# Designing a minibinder for a 3D domain-containing protein

The target is a 3D domain-containing protein from Bacteria candidate phyla.

Target sequence: MVAVSNPAEPVSFKKLKVIITGYSSTSWQTDNTPFITASGKYVEDGFVANNMLPFGTRVRIPELYGDKIFVVEDRMNSKKGYYHIDVWFEDYHQAKDFGAKITYIEVLEG

Starting binder: NEELEMIRQAAEFARERLRELIERLRRLLEDGDASPNEIRSVIENILFYIQVIIELEEAEEEAEQQ

Folding the sequences together gives this model.
Amino acid sequence: MVAVSNPAEPVSFKKLKVIITGYSSTSWQTDNTPFITASGKYVEDGFVANNMLPFGTRVRIPELYGDKIFVVEDRMNSKKGYYHIDVWFEDYHQAKDFGAKITYIEVLEG
Amino acid sequence: NEELEMIRQAAEFARERLRELIERLRRLLEDGDASPNEIRSVIENILFYIQVIIELEEAEEEAEQQ
Repeated sequence: MVAVSNPAEPVSFKKLKVIITGYSSTSWQTDNTPFITASGKYVEDGFVANNMLPFGTRVRIPELYGDKIFVVEDRMNSKKGYYHIDVWFEDYHQAKDFGAKITYIEVLEG
Repeated sequence: NEELEMIRQAAEFARERLRELIERLRRLLEDGDASPNEIRSVIENILFYIQVIIELEEAEEEAEQQ
């Protein structure tokens, strides 16, 4: 039985094409707790929203953010959220200026 | 149609995840030492991906009518 993970092993990933946008906690959420994500955590830099990936899933966005690790901790109020990543920004104007792009993400396996 | 391609890609990803989870569950049931919490977690993830697949197949059907 293999119960111990090997340290320092390369991370494998699956690659997905997505629509990517930005959001902030003050402009696009309609619930009563704008800073608490759907996973129940206080939102912070590196969180993303998506409807297909389980909470805690780690992703990279190599074309835009290189090696930076994001974590899925939120959901979207859109049926398109299964192929859409919404990146949280503290600053409303950064979220707005981010726009909408199509890019690849790497869904880290682990 | 780029959106249709993304829907199909997401659906295939979800189907692959579901297949992996079903195989994981099968192995856990064969292993007499599997914990109830681990079995429950796998079952919850299976149900999650079944719902994802249903929604994506509906989205795929809608997009194909474009």

Every structure and every mutation's effect here is inferred from a prediction model, not measured.

## The target's strands and loops

We begin with p.Phe13Asp and p.Asp33Phe together, which come out far behind the starting design in the prediction. Phe13, on the binder's first helix, lies against the target's Lys14, Leu16, Met52 and Leu53, while the binder's loop residue Asp33 has no stable partner. The mutant cannot be placed reliably. Charge on that greasy patch is a likely cause, though the mutations are not separated.

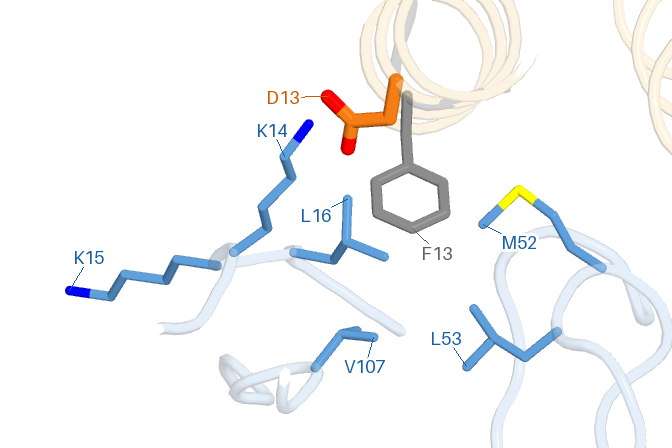
Binder p.Phe13Asp, overlaid on the earlier pose near target Leu16, Met52 and Leu53, with the old side chain gray, the new orange and target residues blue. The close-ups each come from a single predicted structure, whose polar contacts are dashed; only those that persist from model to model count as bonds in the text.

On the second helix, p.Phe48Tyr is predicted to bind worse. Phenylalanine rests on the target's Met52, Leu53, Pro54 and Arg75; tyrosine instead hydrogen-bonds to the target's Asn51 backbone. Perhaps the longer side chain fits this loop less well.

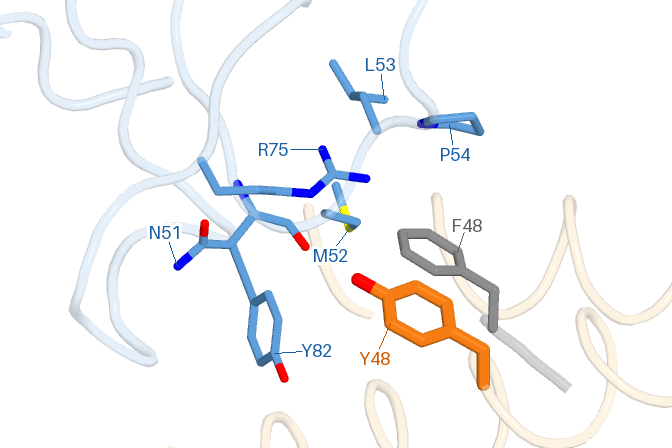
Binder p.Phe48Tyr beside target Asn51 to Pro54 and Arg75.

Next come p.Glu2Arg and p.Glu16Arg, jointly expected to hurt badly. These first-helix glutamates form salt bridges with the target's Lys17 and Lys14, respectively. With arginines, no dependable complex emerges, plausibly because like charges now face each other.

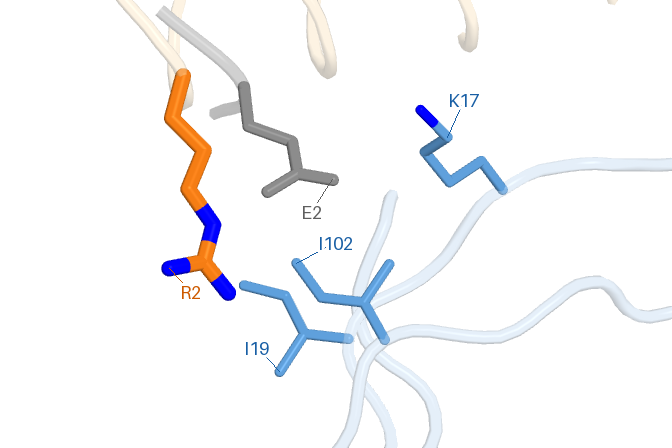
Binder p.Glu2Arg near target Lys17, Ile19 and Ile102.

With p.Asn45Leu, the design comes out far ahead in the prediction. Asparagine, on the second helix, has no lasting contact, whereas leucine settles against the target's Pro54. Covering proline's nonpolar ring probably extends the hydrophobic interface. This mutant becomes the incumbent, the best design so far and the base for the next mutation.

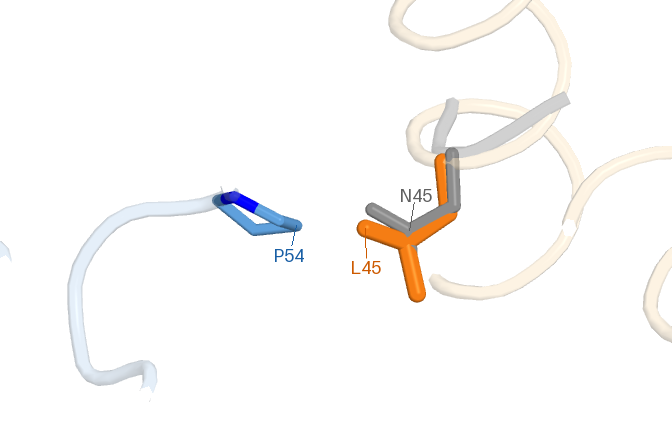
Binder p.Asn45Leu beside target Pro54.

## The binder's first helix and its neighbors

The mutation p.Met6Ile is predicted to be helpful, and we keep it. In the incumbent, methionine touches the target's Lys17, Val18 and Ile19; isoleucine also reaches the target's Tyr83 and Ile102. A stiffer, branched side chain may fill this site better, even though the binder's Gln9 loses hold of the strand.

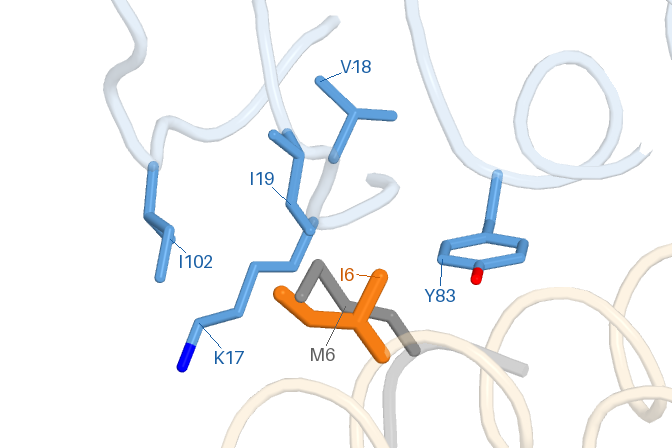
Binder p.Met6Ile among target Lys17, Val18, Ile19, Tyr83 and Ile102.

Now we pair p.Phe13Asp with p.Tyr49Asn, and predicted binding is far worse. The mutant gives up the rings that cover the target's Leu16, Met52 and Leu53 from position 13 and its Pro54 from position 49. Its placement becomes uncertain. Aspartate is again a suspect, but again it does not act alone.

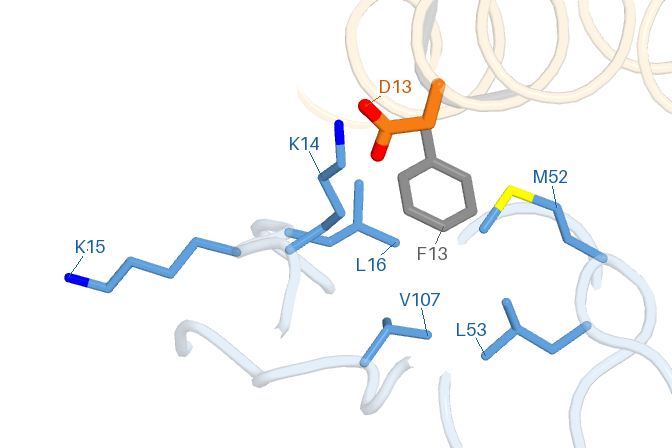
Binder p.Phe13Asp, overlaid on the earlier pose near target Lys14, Leu16, Met52 and Leu53.

Together, p.Phe13Tyr and p.Phe48His come out ahead in the prediction, and both enter the incumbent. Tyr13 keeps most of phenylalanine's contacts, losing the target's Val107. His48 trades nonpolar packing for a hydrogen bond to the target's Met52 backbone, and the binder's Gln9 regains the strand. Compact histidine may suit this loop better than tyrosine does, but neither mutation can take sole credit.

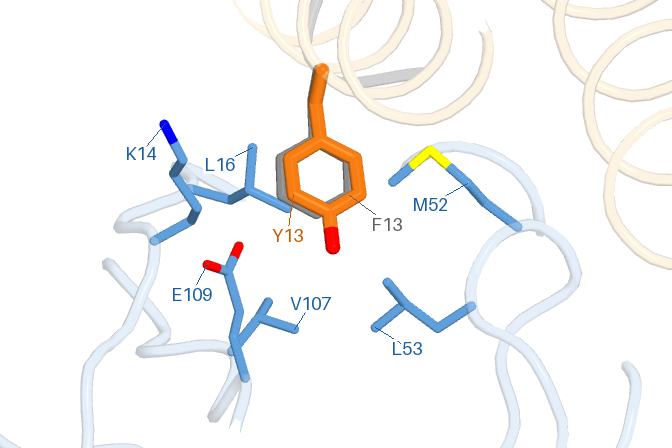
Binder p.Phe13Tyr beside target Lys14, Leu16, Met52 and Leu53.

One position along, p.Ala14Tyr is predicted to be very harmful. Alanine only grazes the target's Met52, and with tyrosine the model finds no convincing arrangement. There is probably too little room for a ring.

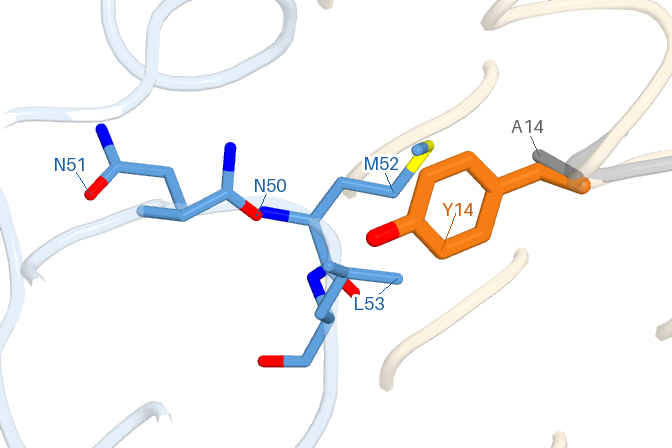
Binder p.Ala14Tyr, overlaid on the earlier pose near target Asn50 to Leu53.

Back at position 6, p.Ile6Tyr is expected to hurt. Tyrosine touches the same target residues as isoleucine, but the binder's Glu2 loses the target's Lys17 and Ile102, and the binder's Leu56 leaves the target's Tyr83. The bulkier ring may nudge its neighbors away.

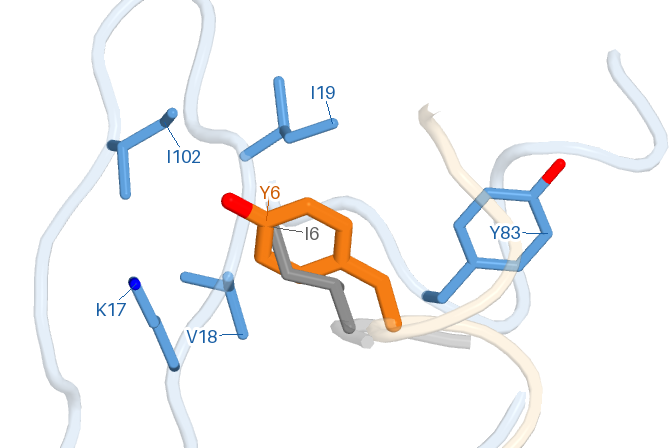
Binder p.Ile6Tyr among target Lys17, Val18, Ile19, Tyr83 and Ile102.

For p.Glu16Asp, the prediction is essentially unchanged, so the incumbent stays. Shorter aspartate no longer holds the salt bridge to the target's Lys14, which suggests that this pairing contributes little.

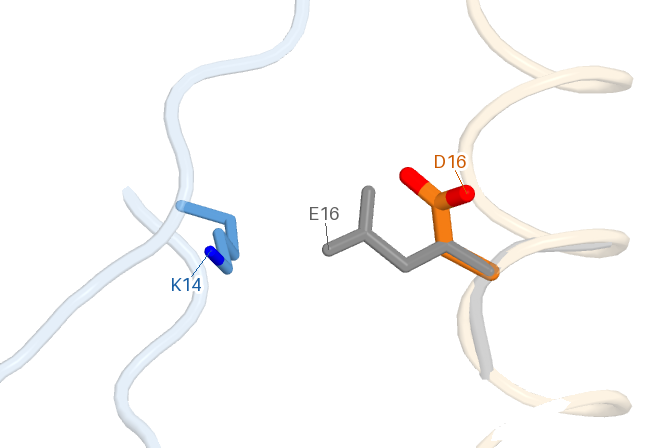
Binder p.Glu16Asp near target Lys14.

The combination of p.Ile6Asn and p.Leu45Ile falls far behind in the prediction. Of isoleucine's target partners, Asn6 retains only Tyr83, while Ile45 merely brushes the target's Pro54. The binder's Glu2 also loses its salt bridge. Both hydrophobic contacts thin out, and we cannot say which matters more.

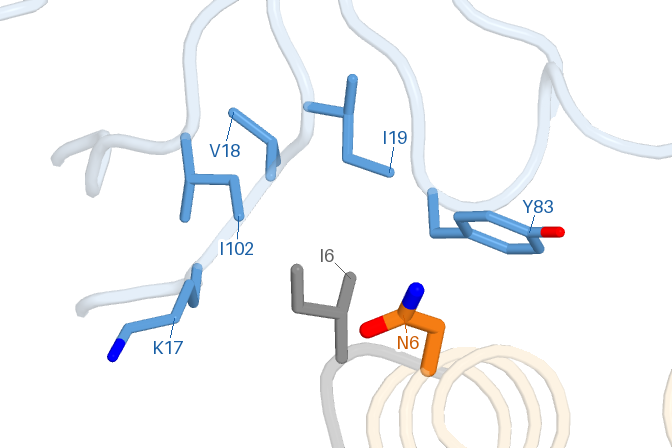
Binder p.Ile6Asn near target Lys17, Val18, Ile19, Tyr83 and Ile102.

## The target's helix and the surrounding lysines

On the binder's second helix, p.Glu55Lys is predicted to be harmless, though no improvement. The salt bridge to the target's Lys79 disappears, while packing on its Tyr82 remains. Since even a charge reversal is tolerated, this bridge seems dispensable.

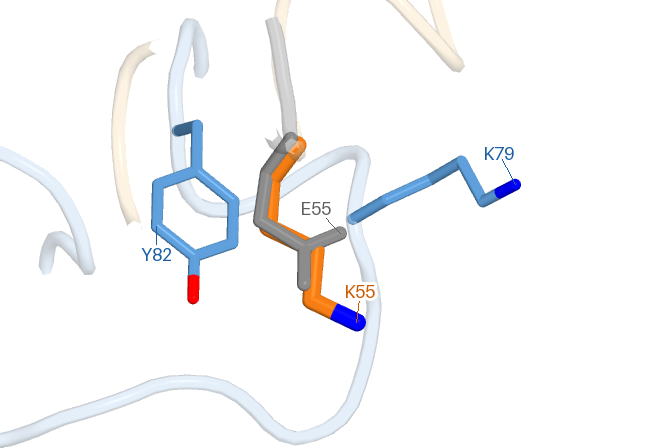
Binder p.Glu55Lys beside target Lys79 and Tyr82.

The first-helix mutation p.Ala10Leu comes out about level in the prediction and is not kept. Alanine touches the target's Met52, and leucine adds its Leu16 and Tyr83. However, the binder's Ile6 loses Tyr83, so the gain and loss may cancel.

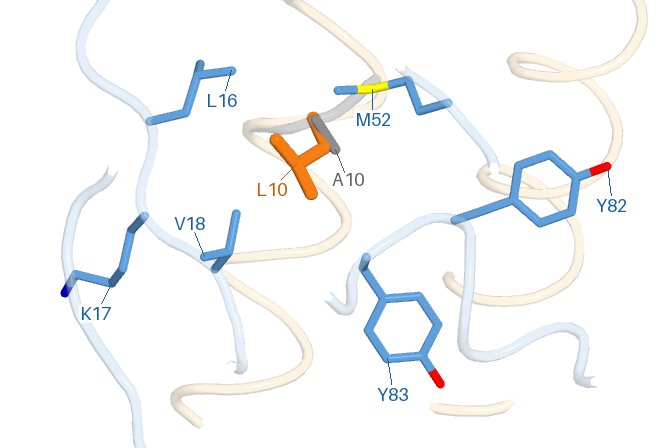
Binder p.Ala10Leu among target Leu16, Met52 and Tyr83.

With p.Ala59Trp, the binder is predicted to bind worse. Alanine, on the second helix, scarcely reaches the target's Tyr83. Tryptophan lies against the target's Lys79, Lys80 and Tyr83 and hydrogen-bonds to the Lys79 backbone. The salt bridge from binder Arg17 to target Glu109 is lost, but that also happens harmlessly with p.Glu55Lys, so the contacts leave this result unexplained.

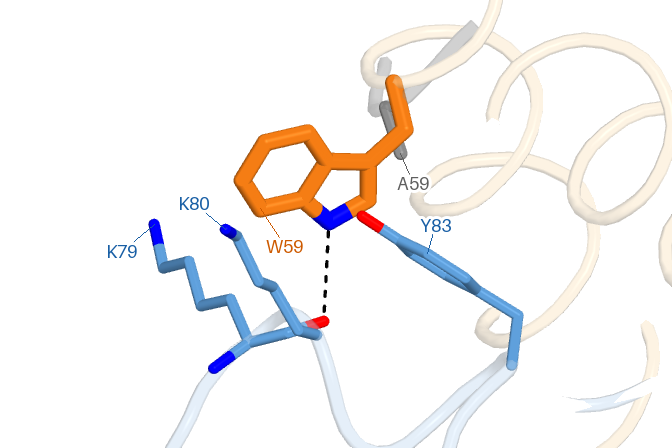
Binder p.Ala59Trp beside target Lys79, Lys80 and Tyr83.

The mutation p.Glu16Gln is expected to make little difference, and we leave it out. Uncharged glutamine keeps only a faint contact with the target's Lys14. As with aspartate, losing the salt bridge appears to cost little.

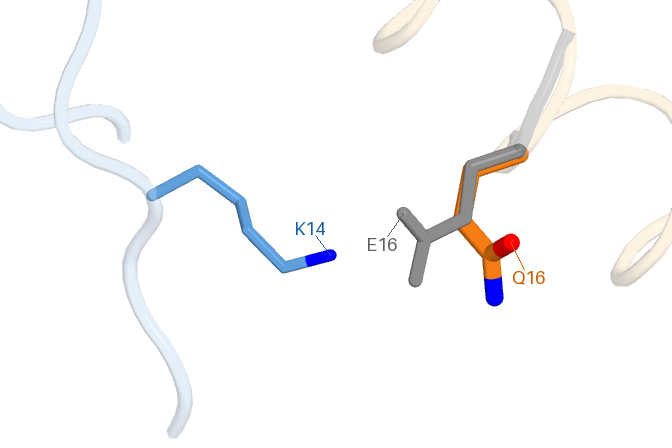
Binder p.Glu16Gln near target Lys14.

Combining p.Ile7Tyr with p.Val52Ser is predicted to be very harmful. Position 7 still touches the target's Tyr83, and position 52 still touches its Met52 and Tyr82, but the binder's Glu3 loses its hydrogen bond and packing with Tyr83. Tyrosine may crowd that ring, or small, polar serine may cover nonpolar surface poorly; this mutant cannot distinguish the two.

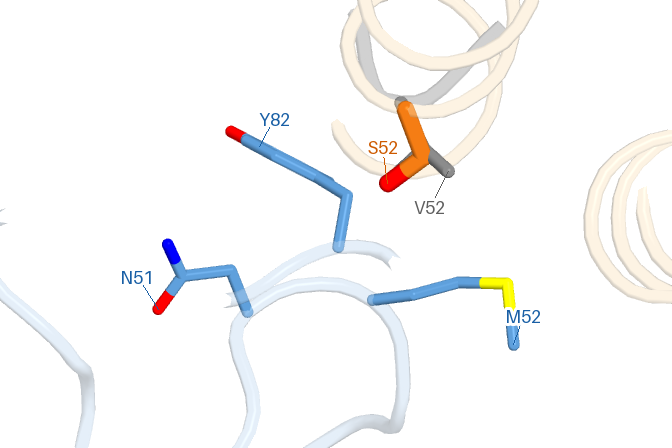
Binder p.Val52Ser beside target Asn51, Met52 and Tyr82.

## What the target wants

The best design carries p.Met6Ile, p.Phe13Tyr, p.Asn45Leu and p.Phe48His. It is predicted to bind far better than the starting design, with a confidently modelled interface.

Final binder: NEELEIIRQAAEYARERLRELIERLRRLLEDGDASPNEIRSVIELILHYIQVIIELEEAEEEAEQQ

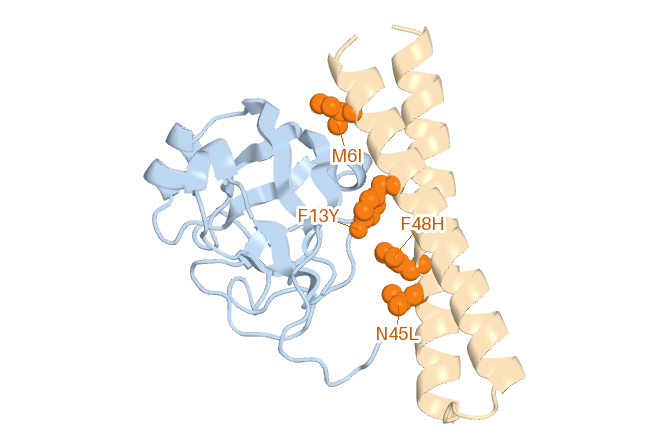
The final complex, with the target pale blue, the binder pale orange and side chains that differ from the start as orange spheres.

The predictions favor nonpolar contacts of the right size. Binder position 45 does well with leucine on the target's Pro54, the largest gain traced to a single mutation. Position 6 prefers isoleucine to methionine or tyrosine against the target's Lys17 to Ile19. An aromatic ring at 13 covers the target's Leu16, Met52 and Leu53, and tyrosine there is favored together with histidine at 48, which bonds to the target's backbone.

The binder's Ile7, Val52 and Leu56 cover the target's Tyr82 and Tyr83, and its Tyr49 covers Pro54, though none is tested alone. The salt bridges from binder positions 16 and 55 each appear optional.

The predictions argue against large rings at binder positions 6, 14 and 59, and against tyrosine at 48. On evidence from paired mutations only, they also discourage aspartate at 13, asparagine at 6, serine at 52, and arginines at both 2 and 16, facing the target's lysines.